# Tuning a minibinder against an IS200-like transposase domain

The starting design is a helical, 69-residue minibinder that lies across the strands of its target, a transposase IS200-like domain-containing protein from a Verrucomicrobiota bacterium. None of these binders has been made or assayed, so every structure and binding effect here is computed.

Target: MFQKYDPPLFFVTFCTANRRRIVASKCAHETLVAYGRNAIDHNIALGRYVIMPDHIHLFVAGDHKFDLGIWVRGLKRVVAAAVTGGRHEKDSAAETAAATTMRAISRIPRSPLSAGFWRRGFFDHLIRNGGSYSQKWNYVRDNPIRAGLVVSREEWPYQGEIVEIDHE

Starting binder: RMLRRYRRLSRRDRRLFRRYARYQFRRERRGRRFRRRLEREFDDVPIEVQMEFFDLLYDMREDDFDELR

The binder's helices 2 and 3 meet the target strand carrying F123, D124 and H125, largely through polar side chains. Helix 4 runs from the target's K136 and Y139, across F11, T13 and C15, to the loop residues R19 and R119. Each round changes the working design, meaning the best one so far.

## Round 1: Y58->M

As a result of Y58->M, predicted affinity increases greatly. The binder's Y58, on helix 4, packs against the target's T13, C15 and H55, and its backbone hydrogen-bonds to R119. Methionine keeps all of that and also reaches the target's R19 and F123. A flexible, nonpolar chain probably fits this surface better than a rigid ring. Farther along the helix, E48 gains contact with the target's Y139, and M51 with V140. The working design now carries M58.

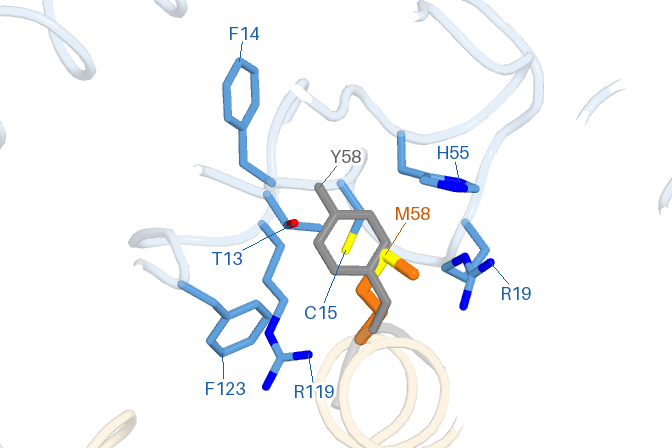
Y58->M beside the target's T13, C15, R19, H55 and F123, with the old side chain gray, the new one orange and target residues blue. In every panel, a dashed line is a polar contact in that particular model; the description keeps to bonds found in a majority of the models.

## Round 2: Y20->F, D43->W, M58->S

In the computational screen, this trio is predicted to weaken binding sharply. The binder's F20 still touches the target's H125 but has no hydroxyl to bond with it. W43 trades the aspartate's links to the target's H125 and K136 for contacts with L126 and R128. S58 keeps only its backbone bond to the target's R119. Losing the methionine's packing is a likely cost, though the changes can't be separated. None is kept.

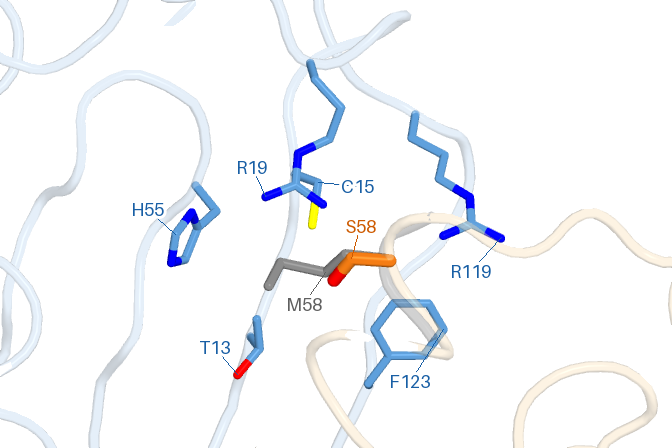
M58->S among the target's T13, C15, R19, H55, R119 and F123.

## Round 3: E28->I

The modelled consequence of E28->I is preserved binding. Neither side chain at this helix 2 position makes steady contact with the target, so the added hydrophobic surface apparently goes unused in this pose. The working design stays as it is.

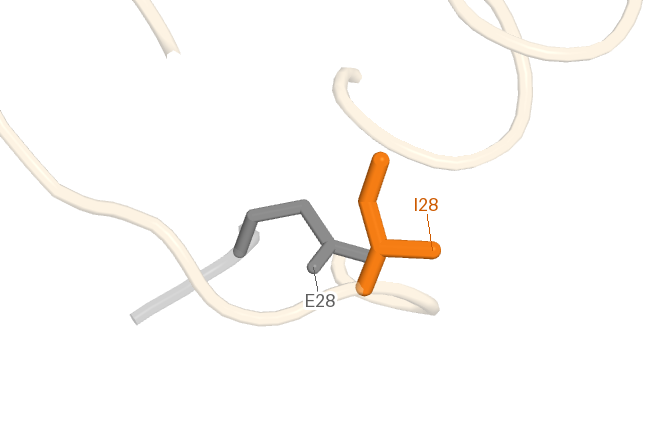
E28->I, with no target residue near enough to draw.

## Round 4: S10->L, I47->V, M60->F

The predicted effect of these changes is unfavorable for binding. The binder's loop position 10 stays off the target, V47 meets the target's Q135, K136 and Y139 as isoleucine does, and F60 retains the backbone bond to R119. The binder's F25 loses contact with R119, but the contacts offer no clear cause. The set is dropped.

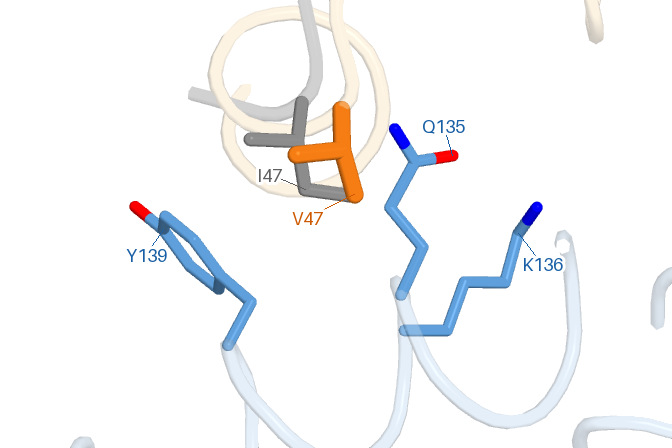
I47->V next to the target's Q135, K136 and Y139.

## Round 5: E28->I, F34->Y, R36->L

With these changes, predicted affinity increases. The binder's F34, in the loop before helix 3, has no steady partner, whereas Y34 lies against the target's F10, D124 and L126 and hydrogen-bonds to D124. Tyrosine suits such a mixed patch, offering a ring to the nonpolar residues and a hydroxyl to the acid. I28 now rests on the target's G121 and F123. Position 36 goes from grazing the target's R128 to grazing L126, removing a positive charge near another.

The binder's R32 also joins in, at the target's F122 and D124. Since E28->I was neutral alone, the gain presumably needs at least one of its companions. All three enter the working design.

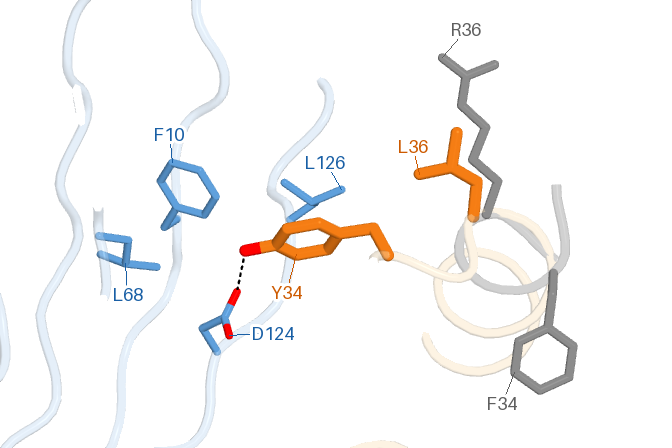
F34->Y and R36->L near the target's F10, L68, D124 and L126, with the old binder laid onto the new pose.

## Round 6: R27->M

The screen predicts that R27->M weakens binding. The binder's R27, on helix 2, forms a salt bridge with the target's D124, which uncharged methionine cannot replace. Nearby, I28 lets go of the target's G121 and F123, and R32 stops packing against F122. The arginine may help seat this stretch, at least in this sequence. R27 stays.

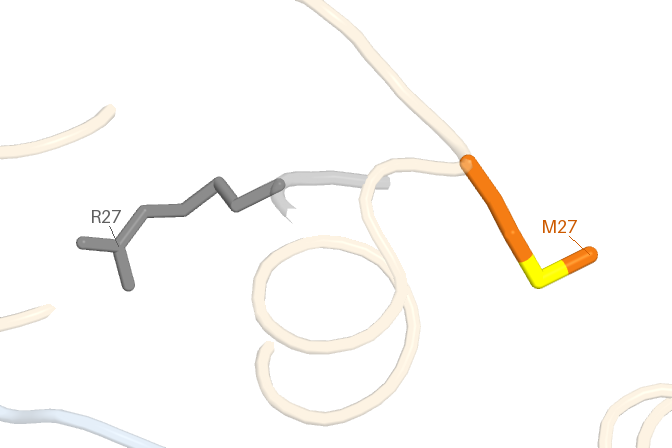
R27->M, with the old binder laid onto the new pose and no target residue close enough to show.

## Round 7: E48->P

The computed consequence of E48->P is essentially unchanged binding. Both residues touch the target's Y139, so the charge seems dispensable, and proline is often tolerated this near the start of a helix. The binder's Y20 loses the target's H125 at no evident net cost. The change is not adopted.

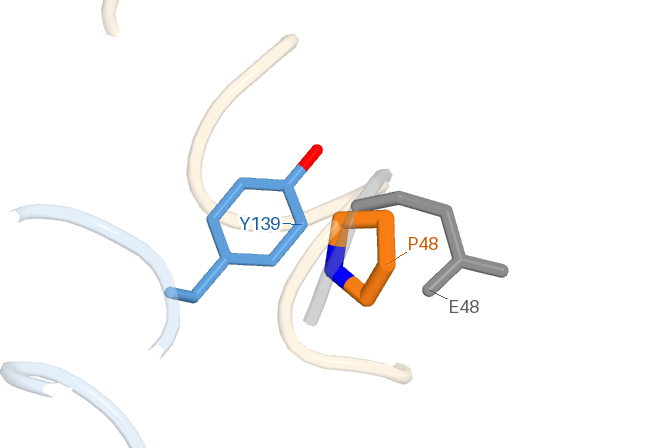
E48->P against the target's Y139.

## Round 8: Y20->F, I47->V, E48->P

This combination is predicted to be neutral for binding. The binder's F20 leaves the target's H125 and only brushes D124, while V47 and P48 maintain the contacts around K136 and Y139. The binder's F54 picks up H125, and D43 swaps its salt bridge with the target's R128 for a hydrogen bond to S132. These shifts may offset one another. Nothing carries forward.

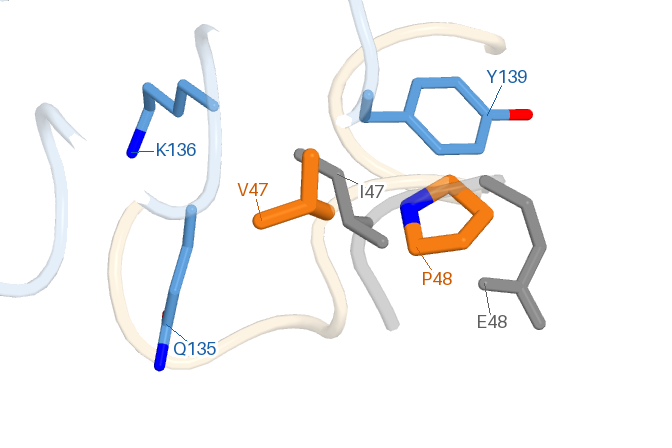
I47->V and E48->P beside the target's Q135, K136 and Y139.

## Round 9: Y20->F, I47->V, V49->I

After these changes, predicted affinity holds. The binder's F20 again gives up the target's H125, V47 keeps K136 and Y139, and position 49 has no steady partner either way. Two neutral results with Y20->F suggest that it was not the main problem in round 2. The working design is unchanged.

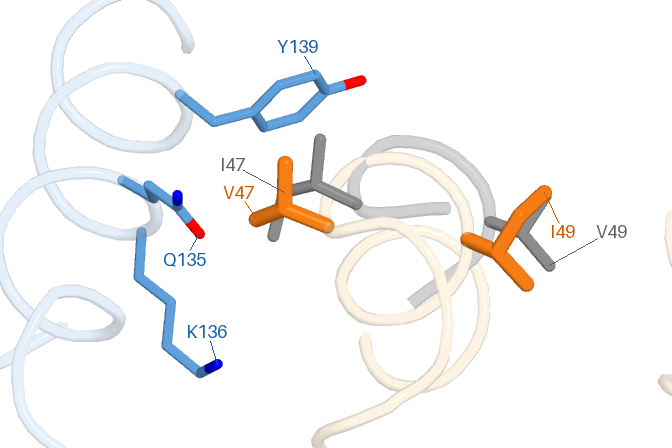
I47->V and V49->I, shown with the target's Q135, K136 and Y139.

## Round 10: I47->V

On its own, I47->V is predicted to leave binding about the same. Though one carbon smaller, valine still covers the target's K136 and Y139 and also touches Q135. Either branched side chain seems adequate, which points toward S10->L or M60->F for the loss in round 4. I47 remains.

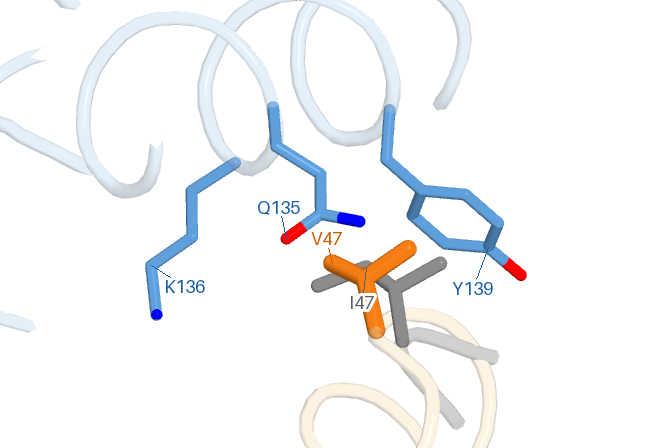
I47->V facing the target's Q135, K136 and Y139.

## Round 11: R27->M, I47->V, E48->P

The expected consequence of this set is preserved binding. The binder's M27 forfeits the salt bridge and merely skims the target's D124, while V47 and P48 keep their partners. I28 gains the target's F122, and F54 gains H125. R27->M hurt alone, so its cost appears to depend on context, and the contacts don't establish what compensates. The set is not kept.

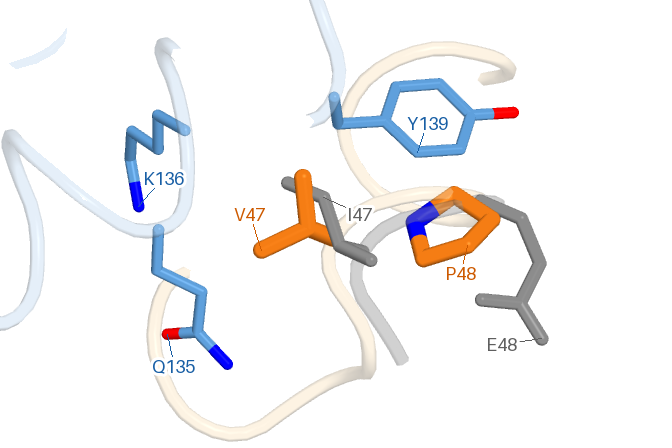
I47->V and E48->P with the target's Q135, K136 and Y139.

## Round 12: Y34->E, E39->D, M58->Y

The modelled effect here is strongly unfavorable for binding. The binder's E34 loses all of the tyrosine's contacts and puts an acid where the target presents its own, D124. On helix 3, the shorter D39 still touches the target's H125 but no longer hydrogen-bonds to it or to the L126 backbone. Y58 meets the target's T13, F14, C15 and F123 but misses R19 and H55. Round 1 makes that reversal a suspect, though all three changes could contribute. They are discarded.

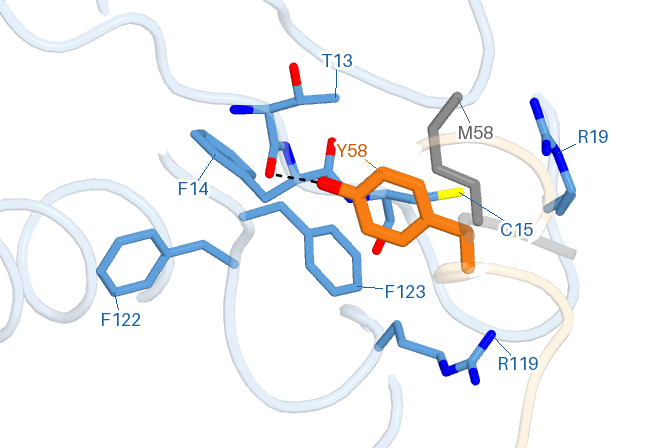
M58->Y among the target's T13, F14, C15, R19, R119 and F123.

## Round 13: R35->N

With R35->N, computed affinity holds. This binder loop residue paired with the target's D124 in the starting design, but it has no steady contact in the working design, and neither does asparagine. R27, R32 and Y34 already engage that acid, which may make R35 redundant. The working design stands.

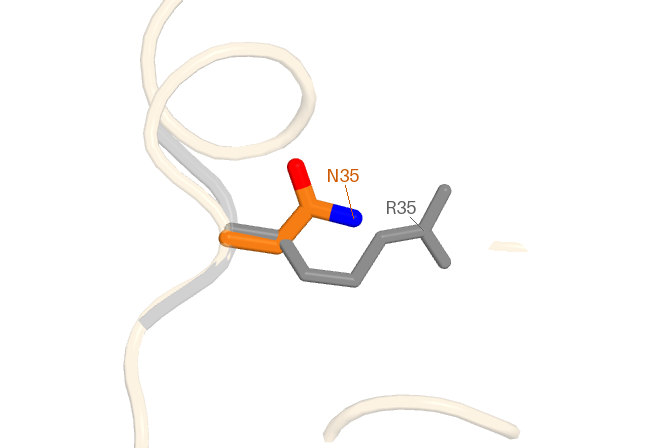
R35->N, with no target residue within drawing range.

## Round 14: R69->D

R69->D is predicted to weaken binding. The binder's last residue has no steady target contact with either charge. In the model, R35 replaces R27 at the target's D124, and I28 loses G121 and F123, but the contacts don't explain how a terminal change would cause that. R69 is retained.

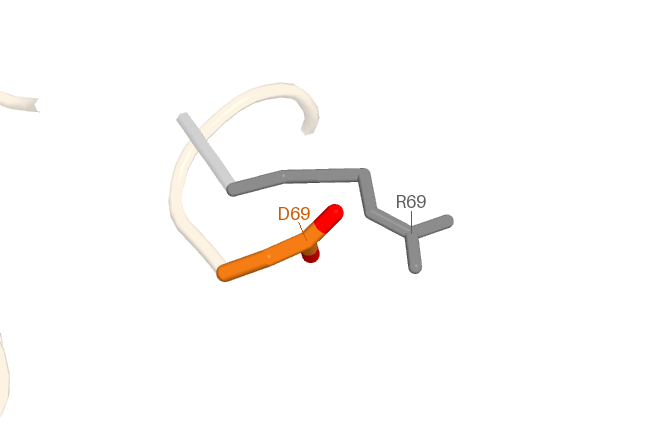
R69->D, with no target residue close enough to appear.

## Round 15: L57->Y

The predicted consequence of L57->Y is greatly weakened binding. Both side chains at this helix 4 position lie against the target's F123, and the backbone bond to R119 survives. The surroundings shift, however: the binder's F25 loses the target's F123, I28 loses G121, and Y20 moves from packing on H125 to F123. The larger ring probably crowds a spot shared with helix 2. L57 stays.

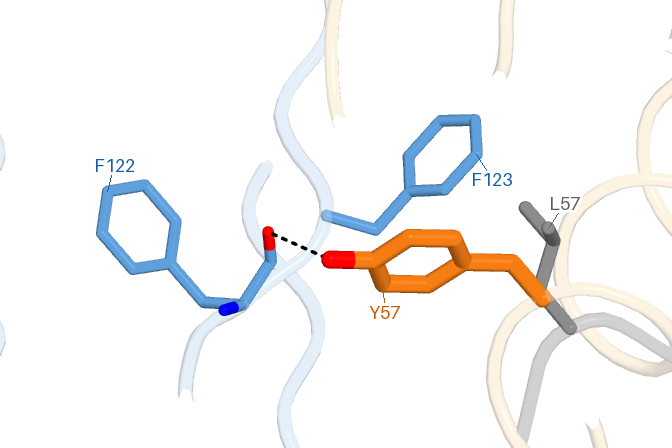
L57->Y beside the target's F122 and F123.

## Round 16: R27->F, R40->M, I47->Y

The computed effect of this trio is strongly unfavorable for binding. It replaces the binder's salt bridge partner for the target's D124, its arginine against R128, and its compact side chain on K136 and Y139. The model cannot place this variant reliably, so the new contacts are unknown and no single change can be blamed. None carries forward.

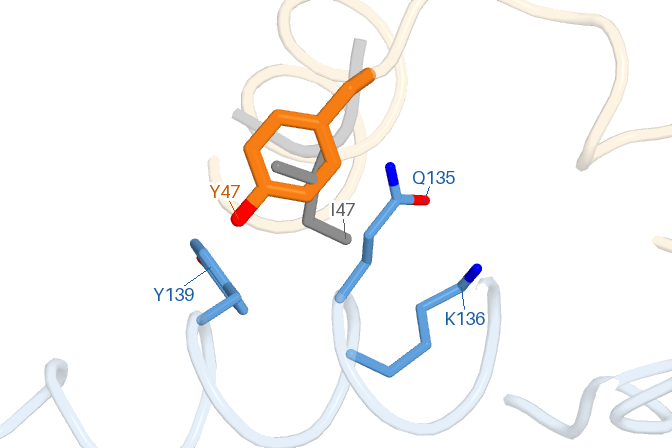
I47->Y with the target's Q135, K136 and Y139.

## Round 17: E48->P, F53->M, R69->D

Following these changes, predicted affinity holds. The binder's P48 stays on the target's Y139, while positions 53 and 69 have no steady contact before or after. D55 gains a salt bridge with the target's R19, and F54 gains H125 as Y20 loses it. The penalty seen with R69->D alone does not show up, for reasons the contacts leave unclear. The set is not adopted.

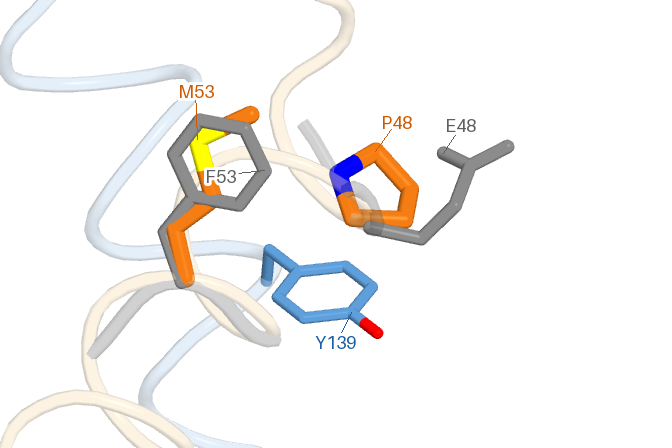
E48->P and F53->M, shown with the target's Y139.

## The resulting design

The best design is the one from round 5, carrying E28->I, F34->Y, R36->L and Y58->M. It is predicted to bind far better than the start, with a confidently modelled interface.

Final binder: RMLRRYRRLSRRDRRLFRRYARYQFRRIRRGRRYRLRLEREFDDVPIEVQMEFFDLLMDMREDDFDELR

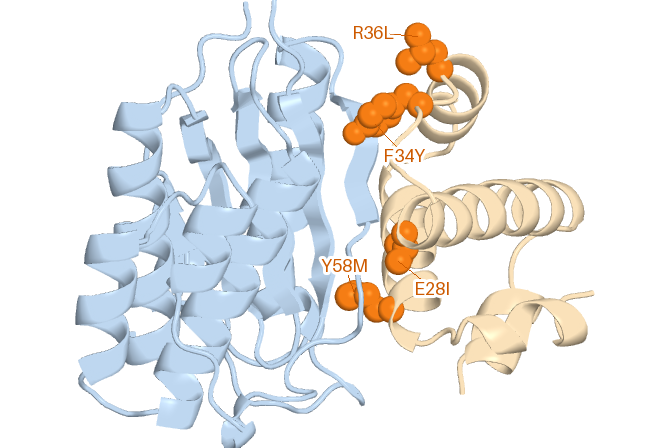
The whole final complex, with the target pale blue, the binder pale orange and side chains that differ from the start as orange spheres.

## What this target wants

The predictions favor well-fitted nonpolar side chains on the binder's helix 4. The clearest preferences are methionine at 58, over the target's T13, C15 and H55, and leucine at 57, against F123. Isoleucine or valine serves at 47, beside the target's K136 and Y139, while M51 and F54 cover F11.

Around the target's D124, the models favor arginine at binder position 27, with R32 alongside, and the combination of I28, Y34 and L36. The binder's E39 and D43 supply hydrogen bonds to the target's H125, and each was changed only within a set that fared much worse. Positions 20, 35, 48 and 49 look more forgiving.

The predictions argue against tyrosine at binder positions 57 and 58 and, less directly, against serine at 58 or an acid at 34. R27->M and R69->D are risky too: each lowers predicted binding alone, even though certain combinations tolerate it.